Substitutions in a minibinder against an alkylhydroperoxidase

The target was an alkylhydroperoxidase from Pseudomonadota.

Target sequence: MTPRMTDHFKRIGSAFNGLVTFETELRKGPLDHALLHLIKLRASQINGCAFCIQMHVAEALKDGESHLRLHMVAAWRDSSLFTVRERAALAWTEALTTVAAAHPTDADWDDVSAVFTADELAFLTFAIGGINLWNRTQIAFAVAHGLDLPAERPHAA

Starting binder sequence: DDEDIEDFFKEMLENPGLQEELIDFLIDNGNSELMDIFLSVLFDDYDEEFAYEFLAKFIRKLI

The two are predicted to dock like this:
Amino acid sequence: MTPRMTDHFKRIGSAFNGLVTFETELRKGPLDHALLHLIKLRASQINGCAFCIQMHVAEALKDGESHLRLHMVAAWRDSSLFTVRERAALAWTEALTTVAAAHPTDADWDDVSAVFTADELAFLTFAIGGINLWNRTQIAFAVAHGLDLPAERPHAA
Amino acid sequence: DDEDIEDFFKEMLENPGLQEELIDFLIDNGNSELMDIFLSVLFDDYDEEFAYEFLAKFIRKLI
Repeated sequence: MTPRMTDHFKRIGSAFNGLVTFETELRKGPLDHALLHLIKLRASQINGCAFCIQMHVAEALKDGESHLRLHMVAAWRDSSLFTVRERAALAWTEALTTVAAAHPTDADWDDVSAVFTADELAFLTFAIGGINLWNRTQIAFAVAHGLDLPAERPHAA
Repeated sequence: DDEDIEDFFKEMLENPGLQEELIDFLIDNGNSELMDIFLSVLFDDYDEEFAYEFLAKFIRKLI
């Protein structure tokens, strides 16, 4: 994959510094990093950002996340592997990632606000906005995720 | 002192074994001024391909 632009952060100048500060301040917030990995992976799957999928899987594994749970994120509604808190965050992530198709409903809000404090919900909502921003820019510029298709699979004897 | 900081960034960037530590440093200790200095060094002293690949690693750890 050839990127469409490679100097985009240079071109936006100090706006990039603002994005860095935004992310570093969100990391200090009240949400645990394991939860953040799950919601960022889910948004990235919905948006189809290969770079973001690869890195959120890799970072979650580095922090001790289960391979099975990561595969099951795409099917979290049908899976018993996610807590009430994780399910609420994933639902909110999906609602806010697909806003062009439908806005979150009052029921969506009631569900997530019953599980998270006001501070947590504010941080969660901005983290979802943040990952959607990165999904869009990585896709727009066709940023390579740095792996290629492996050599031909061995033919079964 | 800015020149010392710039020399520090160049040393870290030019040693592939130290790039992950540089990224951790910027994420943990970064501020607007420090990031401005770092990005100036990265964009002025290295070619576009090097800067692109470093920032891809940086973004991987940032977000």

All structures and effects described here were computed, not measured by experiment.

The first variant changed the binder's Ile59→Phe, and the model suggested lower affinity than for the starting design, which remained the baseline. In the binder's fourth helix, Ile59 had rested against the target's Phe9, Phe16 and Trp134. The ring reached Gln138 but lost Phe16, as did the binder's neighboring Phe58. This aromatic patch seemed to suit a compact, branched side chain.

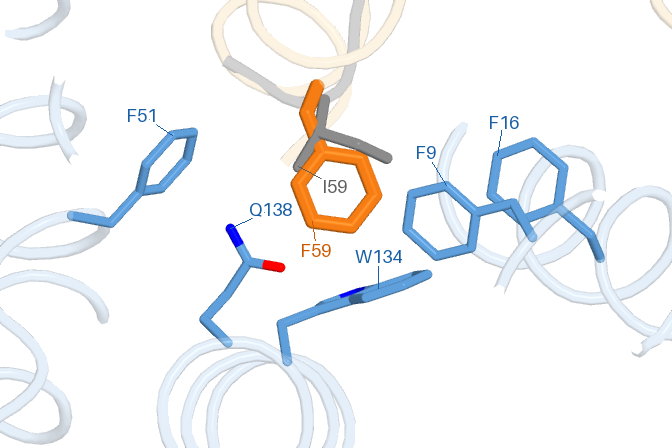
Ile59→Phe near target Phe9, Phe16, Trp134 and Gln138, with the old side chain in gray, the new one in orange and target residues in blue. Only one of the repeated predictions is pictured each time, with dashes for its possible hydrogen bonds; the text follows the consensus of the predictions, so the two can differ.

Leu55→Tyr, a turn earlier in that helix, was classed as reducing predicted affinity. Leucine had touched the target's Phe9 and Phe16. Tyrosine kept Phe9 and hydrogen-bonded to His8 and Gln138, but gave up Phe16. The new bonds apparently did not pay for fitting a larger, more polar group into a hydrophobic site.

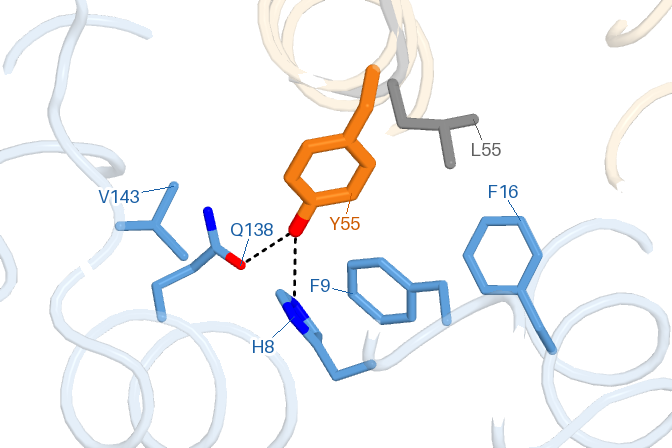
Leu55→Tyr with target His8, Phe9, Phe16 and Gln138.

Leu55→Val left predicted binding about the same and was not adopted. Valine also kept the target's Phe9 and lost Phe16, and in both variants the binder's Met35 picked up Phe16. That loss alone therefore seemed not to explain the tyrosine result, which pointed more toward bulk or polarity.

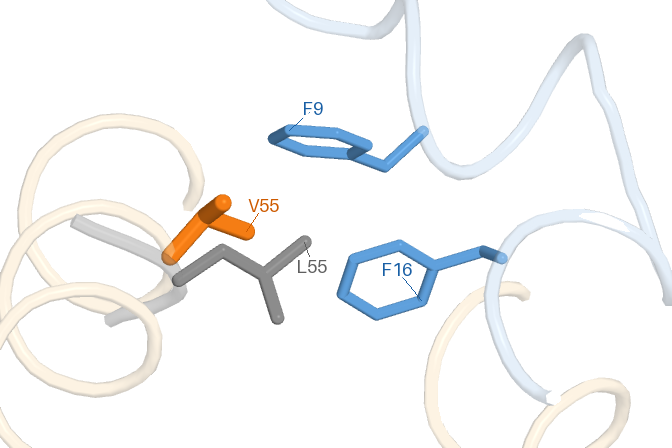
Leu55→Val with target Phe9 and Phe16.

Relative to the baseline, Glu20→Tyr with Phe58→Ile made a poorer predicted binder. Position 20, in the second helix, had no lasting contact with the target in either form. Phe58 had lain against the target's Phe16 and Val20, and isoleucine held neither. That lost hydrophobic contact was the likelier cause, although the substitutions were not tested separately.

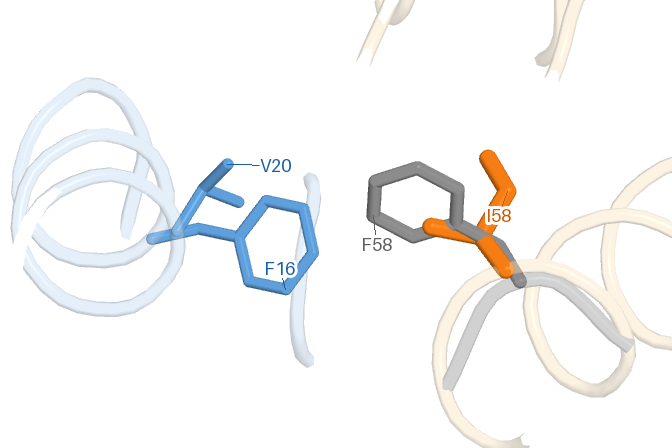
Phe58→Ile with target Phe16 and Val20.

For Ile27→Phe with Leu55→Phe, the model suggested lower affinity. In the second helix, Phe27 added the target's Val20 and Thr24 to the existing contact with Arg27, while Phe55 kept both of leucine's partners. The contacts did not explain the decline, and the baseline stayed.

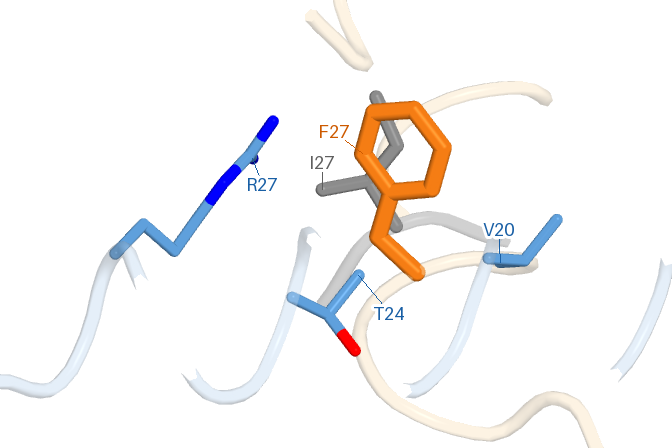
Ile27→Phe with target Val20, Thr24 and Arg27.

Tyr52→Phe with Ile59→Ala was classed as strongly reducing predicted affinity, and the binder could not be placed reliably. Tyr52, in the fourth helix, had touched the target's Pro3, Thr6 and Val143 and hydrogen-bonded to the backbone of Ala144. Phenylalanine lacked its hydroxyl, and alanine removed most of the side chain that had met the aromatic patch. Either change could have been responsible.

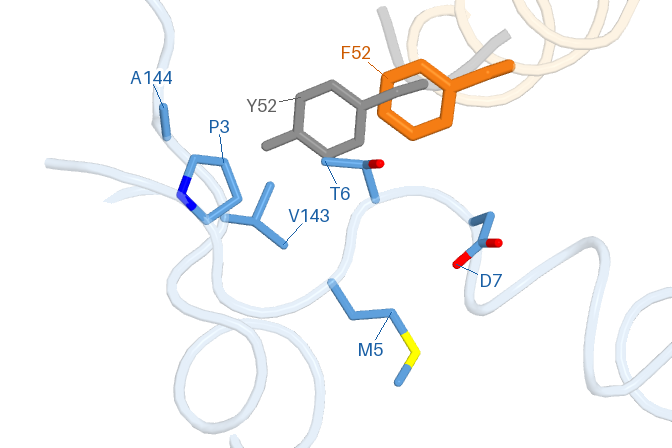
Tyr52→Phe with target Pro3, Thr6, Val143 and Ala144.

Ser32→Phe with Ile63→Val helped predicted binding, and the pair entered the baseline. In the third helix, Ser32 had only grazed the target's Asn17, whereas phenylalanine lay against Ser14 and Asn17 and made a backbone hydrogen bond to the latter. At the binder's C-terminus, valine kept isoleucine's contacts with the target's Glu23, Met55 and Trp134 and its backbone bond to Lys40. The binder's Asp36 lost a hydrogen bond to Asn17, and Phe58 lost Phe16. The added surface at position 32 was a plausible source of the gain, but neither substitution was isolated.

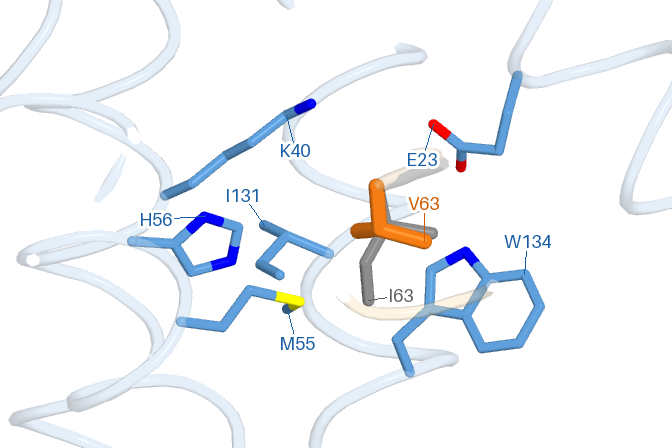
Ile63→Val with target Glu23, Lys40, Met55 and Trp134.

Compared with this new baseline, Val63→Trp made a far poorer predicted binder. Tryptophan reached the target's Phe9, Phe51 and Gln138 but left Glu23. The whole binder shifted, with its Phe32 losing Ser14 and its Met35 losing Val20. The indole was probably too large for a site that had accepted isoleucine and valine.

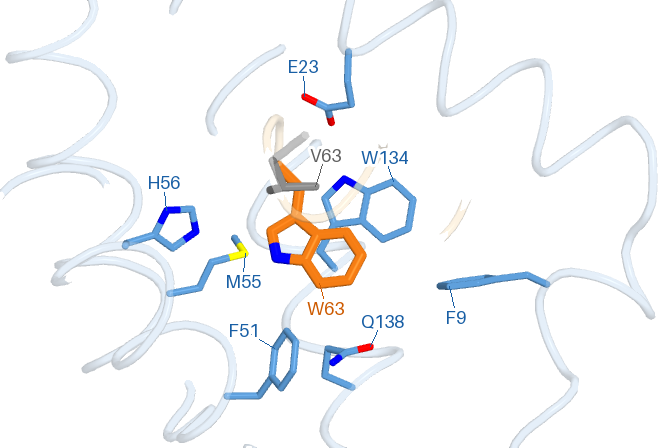
Val63→Trp with target Phe9, Glu23, Phe51, Met55 and Trp134.

The model suggested that Phe43→Asp, in the third helix, lowered affinity. Phenylalanine had lain against the target's Lys10, and aspartate kept that contact while adding a salt bridge. A charge pair must compete with water, and this one was perhaps worth less than a ring covering the lysine's hydrocarbon chain.

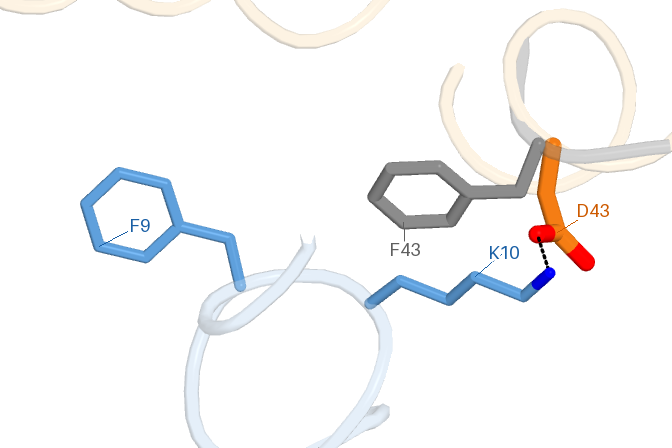
Phe43→Asp with target Phe9 and Lys10.

Ala56→Phe with Ile59→Val was classed as reducing predicted affinity. Both positions kept their target partners, Phe51 for the first and Phe9, Phe16 and Trp134 for the second. The binder's Arg60 gained a salt bridge to the target's Glu59, but its Glu48 lost packing against Thr6 and Asp7, and its Tyr52 lost Pro3. The start of the fourth helix may have been displaced, though neither substitution could be singled out.

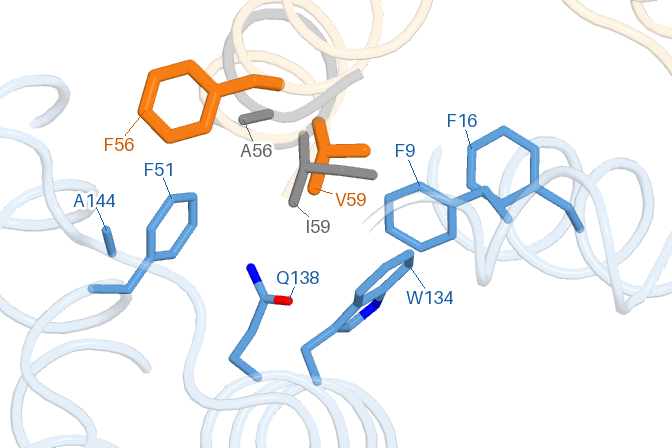
Ala56→Phe and Ile59→Val with target Phe9, Phe16, Phe51 and Trp134.

Leu62→Ala hurt predicted binding severely and left no dependable model of the complex. At the end of the fourth helix, leucine had sat against the target's Val20 and Glu23, with a backbone hydrogen bond to Arg27. Alanine could in principle make the same bond, so the leucine side chain appeared to be an anchor.

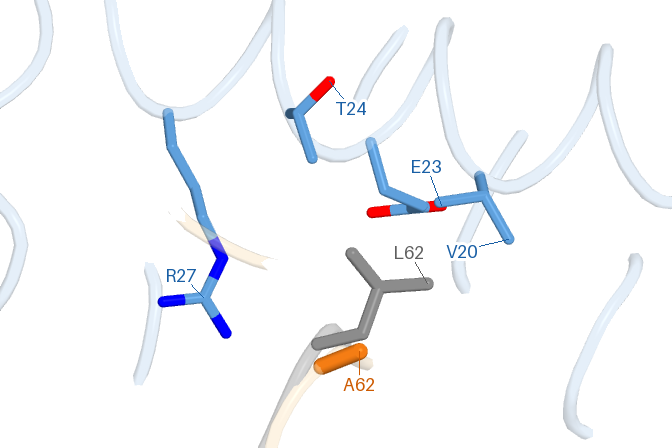
Leu62→Ala with target Val20, Glu23, Thr24 and Arg27.

Against the baseline, Phe43→Lys with Tyr52→Phe gave a far poorer predicted binder, again with no trustworthy placement. Lysine put a positive charge where the ring had met the target's Lys10, and position 52 lost its hydroxyl near Pro3, Thr6 and Val143. Both variants containing Tyr52→Phe had fared very badly, but each carried another potentially damaging change.

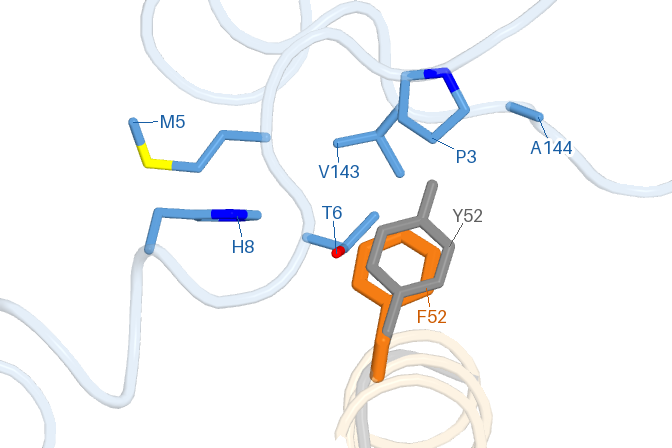
Tyr52→Phe, overlaid on the baseline's pose, with target Pro3, Thr6, His8 and Val143.

For Ala56→Leu, the model suggested higher affinity, and the substitution joined the baseline. Alanine had touched only the target's Phe51. Leucine kept that contact and extended to Val143, which the binder's Tyr52 gave up. It probably filled hydrophobic space that a methyl group had left open.

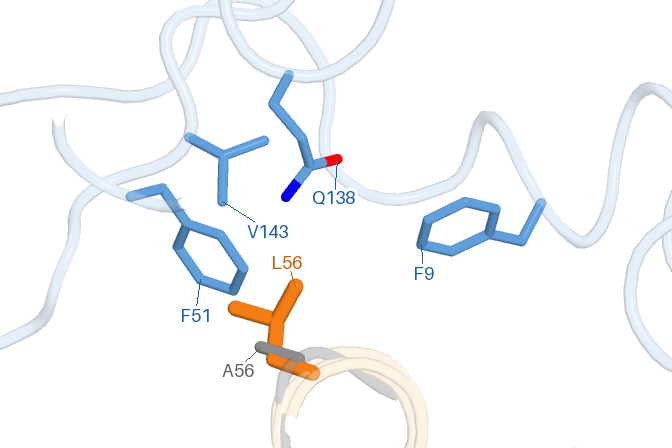
Ala56→Leu with target Phe51 and Val143.

Phe43→Ala with Leu62→Ser was classed as strongly reducing predicted affinity, and its position on the target was uncertain. The pair removed the ring beside the target's Lys10 and put a small polar group in place of the leucine beside Val20 and Glu23. Given the earlier Leu62→Ala result, the change at 62 might have been enough by itself.

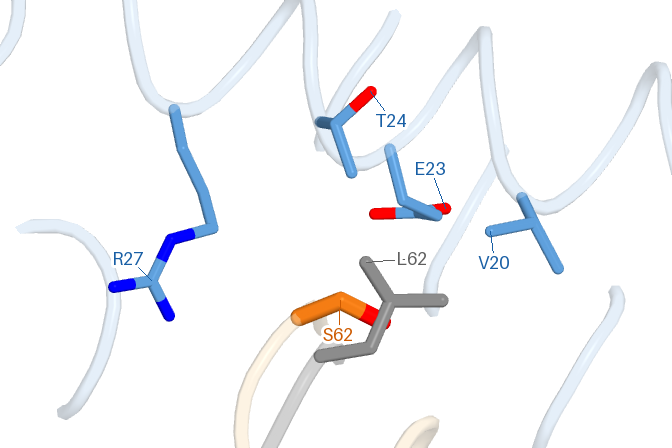
Leu62→Ser with target Val20, Glu23, Thr24 and Arg27.

Ala51→Thr, in the fourth helix, helped predicted binding and was carried into the baseline. Neither residue stayed in contact with the target. Elsewhere, the binder's Leu39 gained the target's Asn17, and Phe43 gained Phe9 and a backbone hydrogen bond to Lys10, while Phe32 lost Ser14. Any benefit was presumably indirect, perhaps through how the third helix settled.

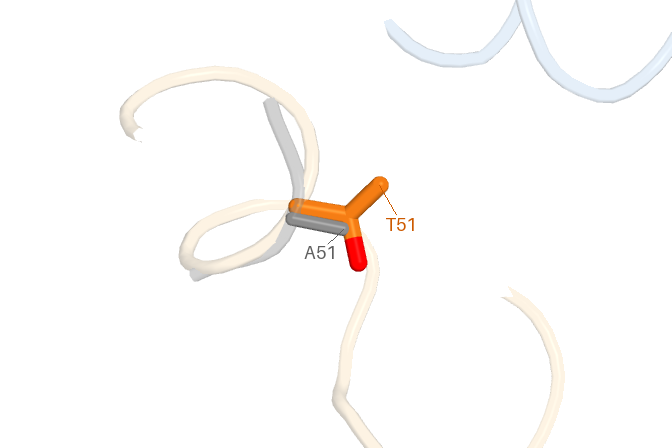
Ala51→Thr, with no target residue near enough to be drawn.

Relative to that baseline, Phe43→Glu made a poorer predicted binder and was not kept. Glutamate formed a salt bridge with the target's Lys10 but lost the contact with Phe9 and the backbone bond. As with aspartate, a complementary charge seemed a poor trade for the ring.

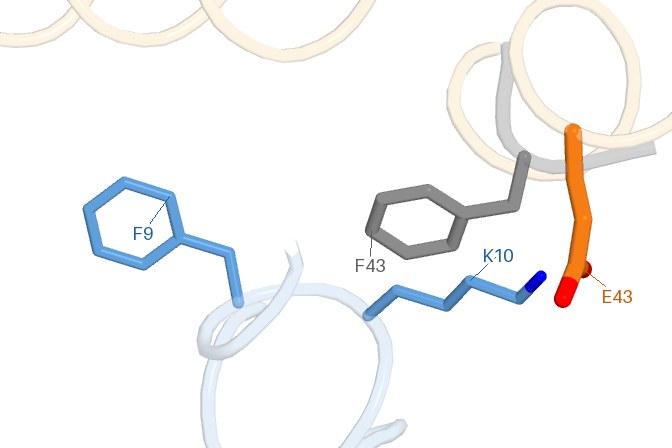
Phe43→Glu with target Phe9 and Lys10.

The best design carried Ser32→Phe, Ala51→Thr, Ala56→Leu and Ile63→Val. It was predicted to bind far better than the starting design, and its interface was modelled with confidence.

Final binder sequence: DDEDIEDFFKEMLENPGLQEELIDFLIDNGNFELMDIFLSVLFDDYDEEFTYEFLLKFIRKLV

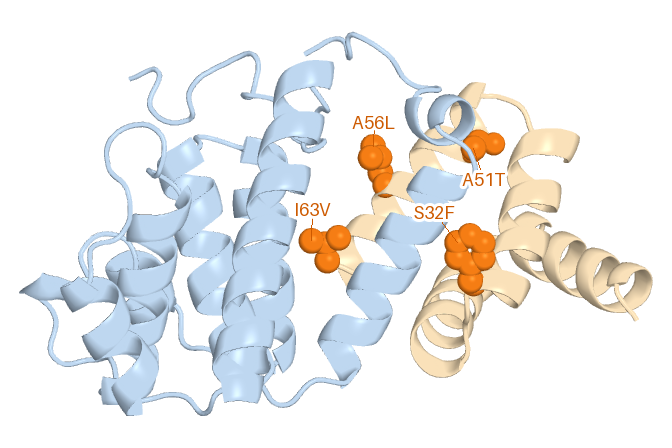
The final complex, with the target in pale blue, the binder in pale orange and the substituted side chains as orange spheres.

Overall, the predictions favored medium-sized aliphatic side chains along the binder's fourth helix and C-terminus. These were leucine or valine at 55 and isoleucine at 59 against the target's aromatic patch, leucine at 56 against Phe51 and Val143, leucine at 62 against Val20 and Glu23, and valine or isoleucine at 63 against Met55 and Trp134. They also favored a ring at 43, beside the target's Phe9 and Lys10, and threonine at 51, away from the interface. Support for Phe32 beside Asn17, Tyr52 beside Pro3 and Thr6, and Phe58 beside Val20 came only from paired substitutions.

The predictions argued against aromatic residues at binder positions 55, 59 and 63, small residues at 62 and charged residues at 43. On this target, new hydrogen bonds and salt bridges did not appear to make up for the loss of well-fitted hydrophobic packing.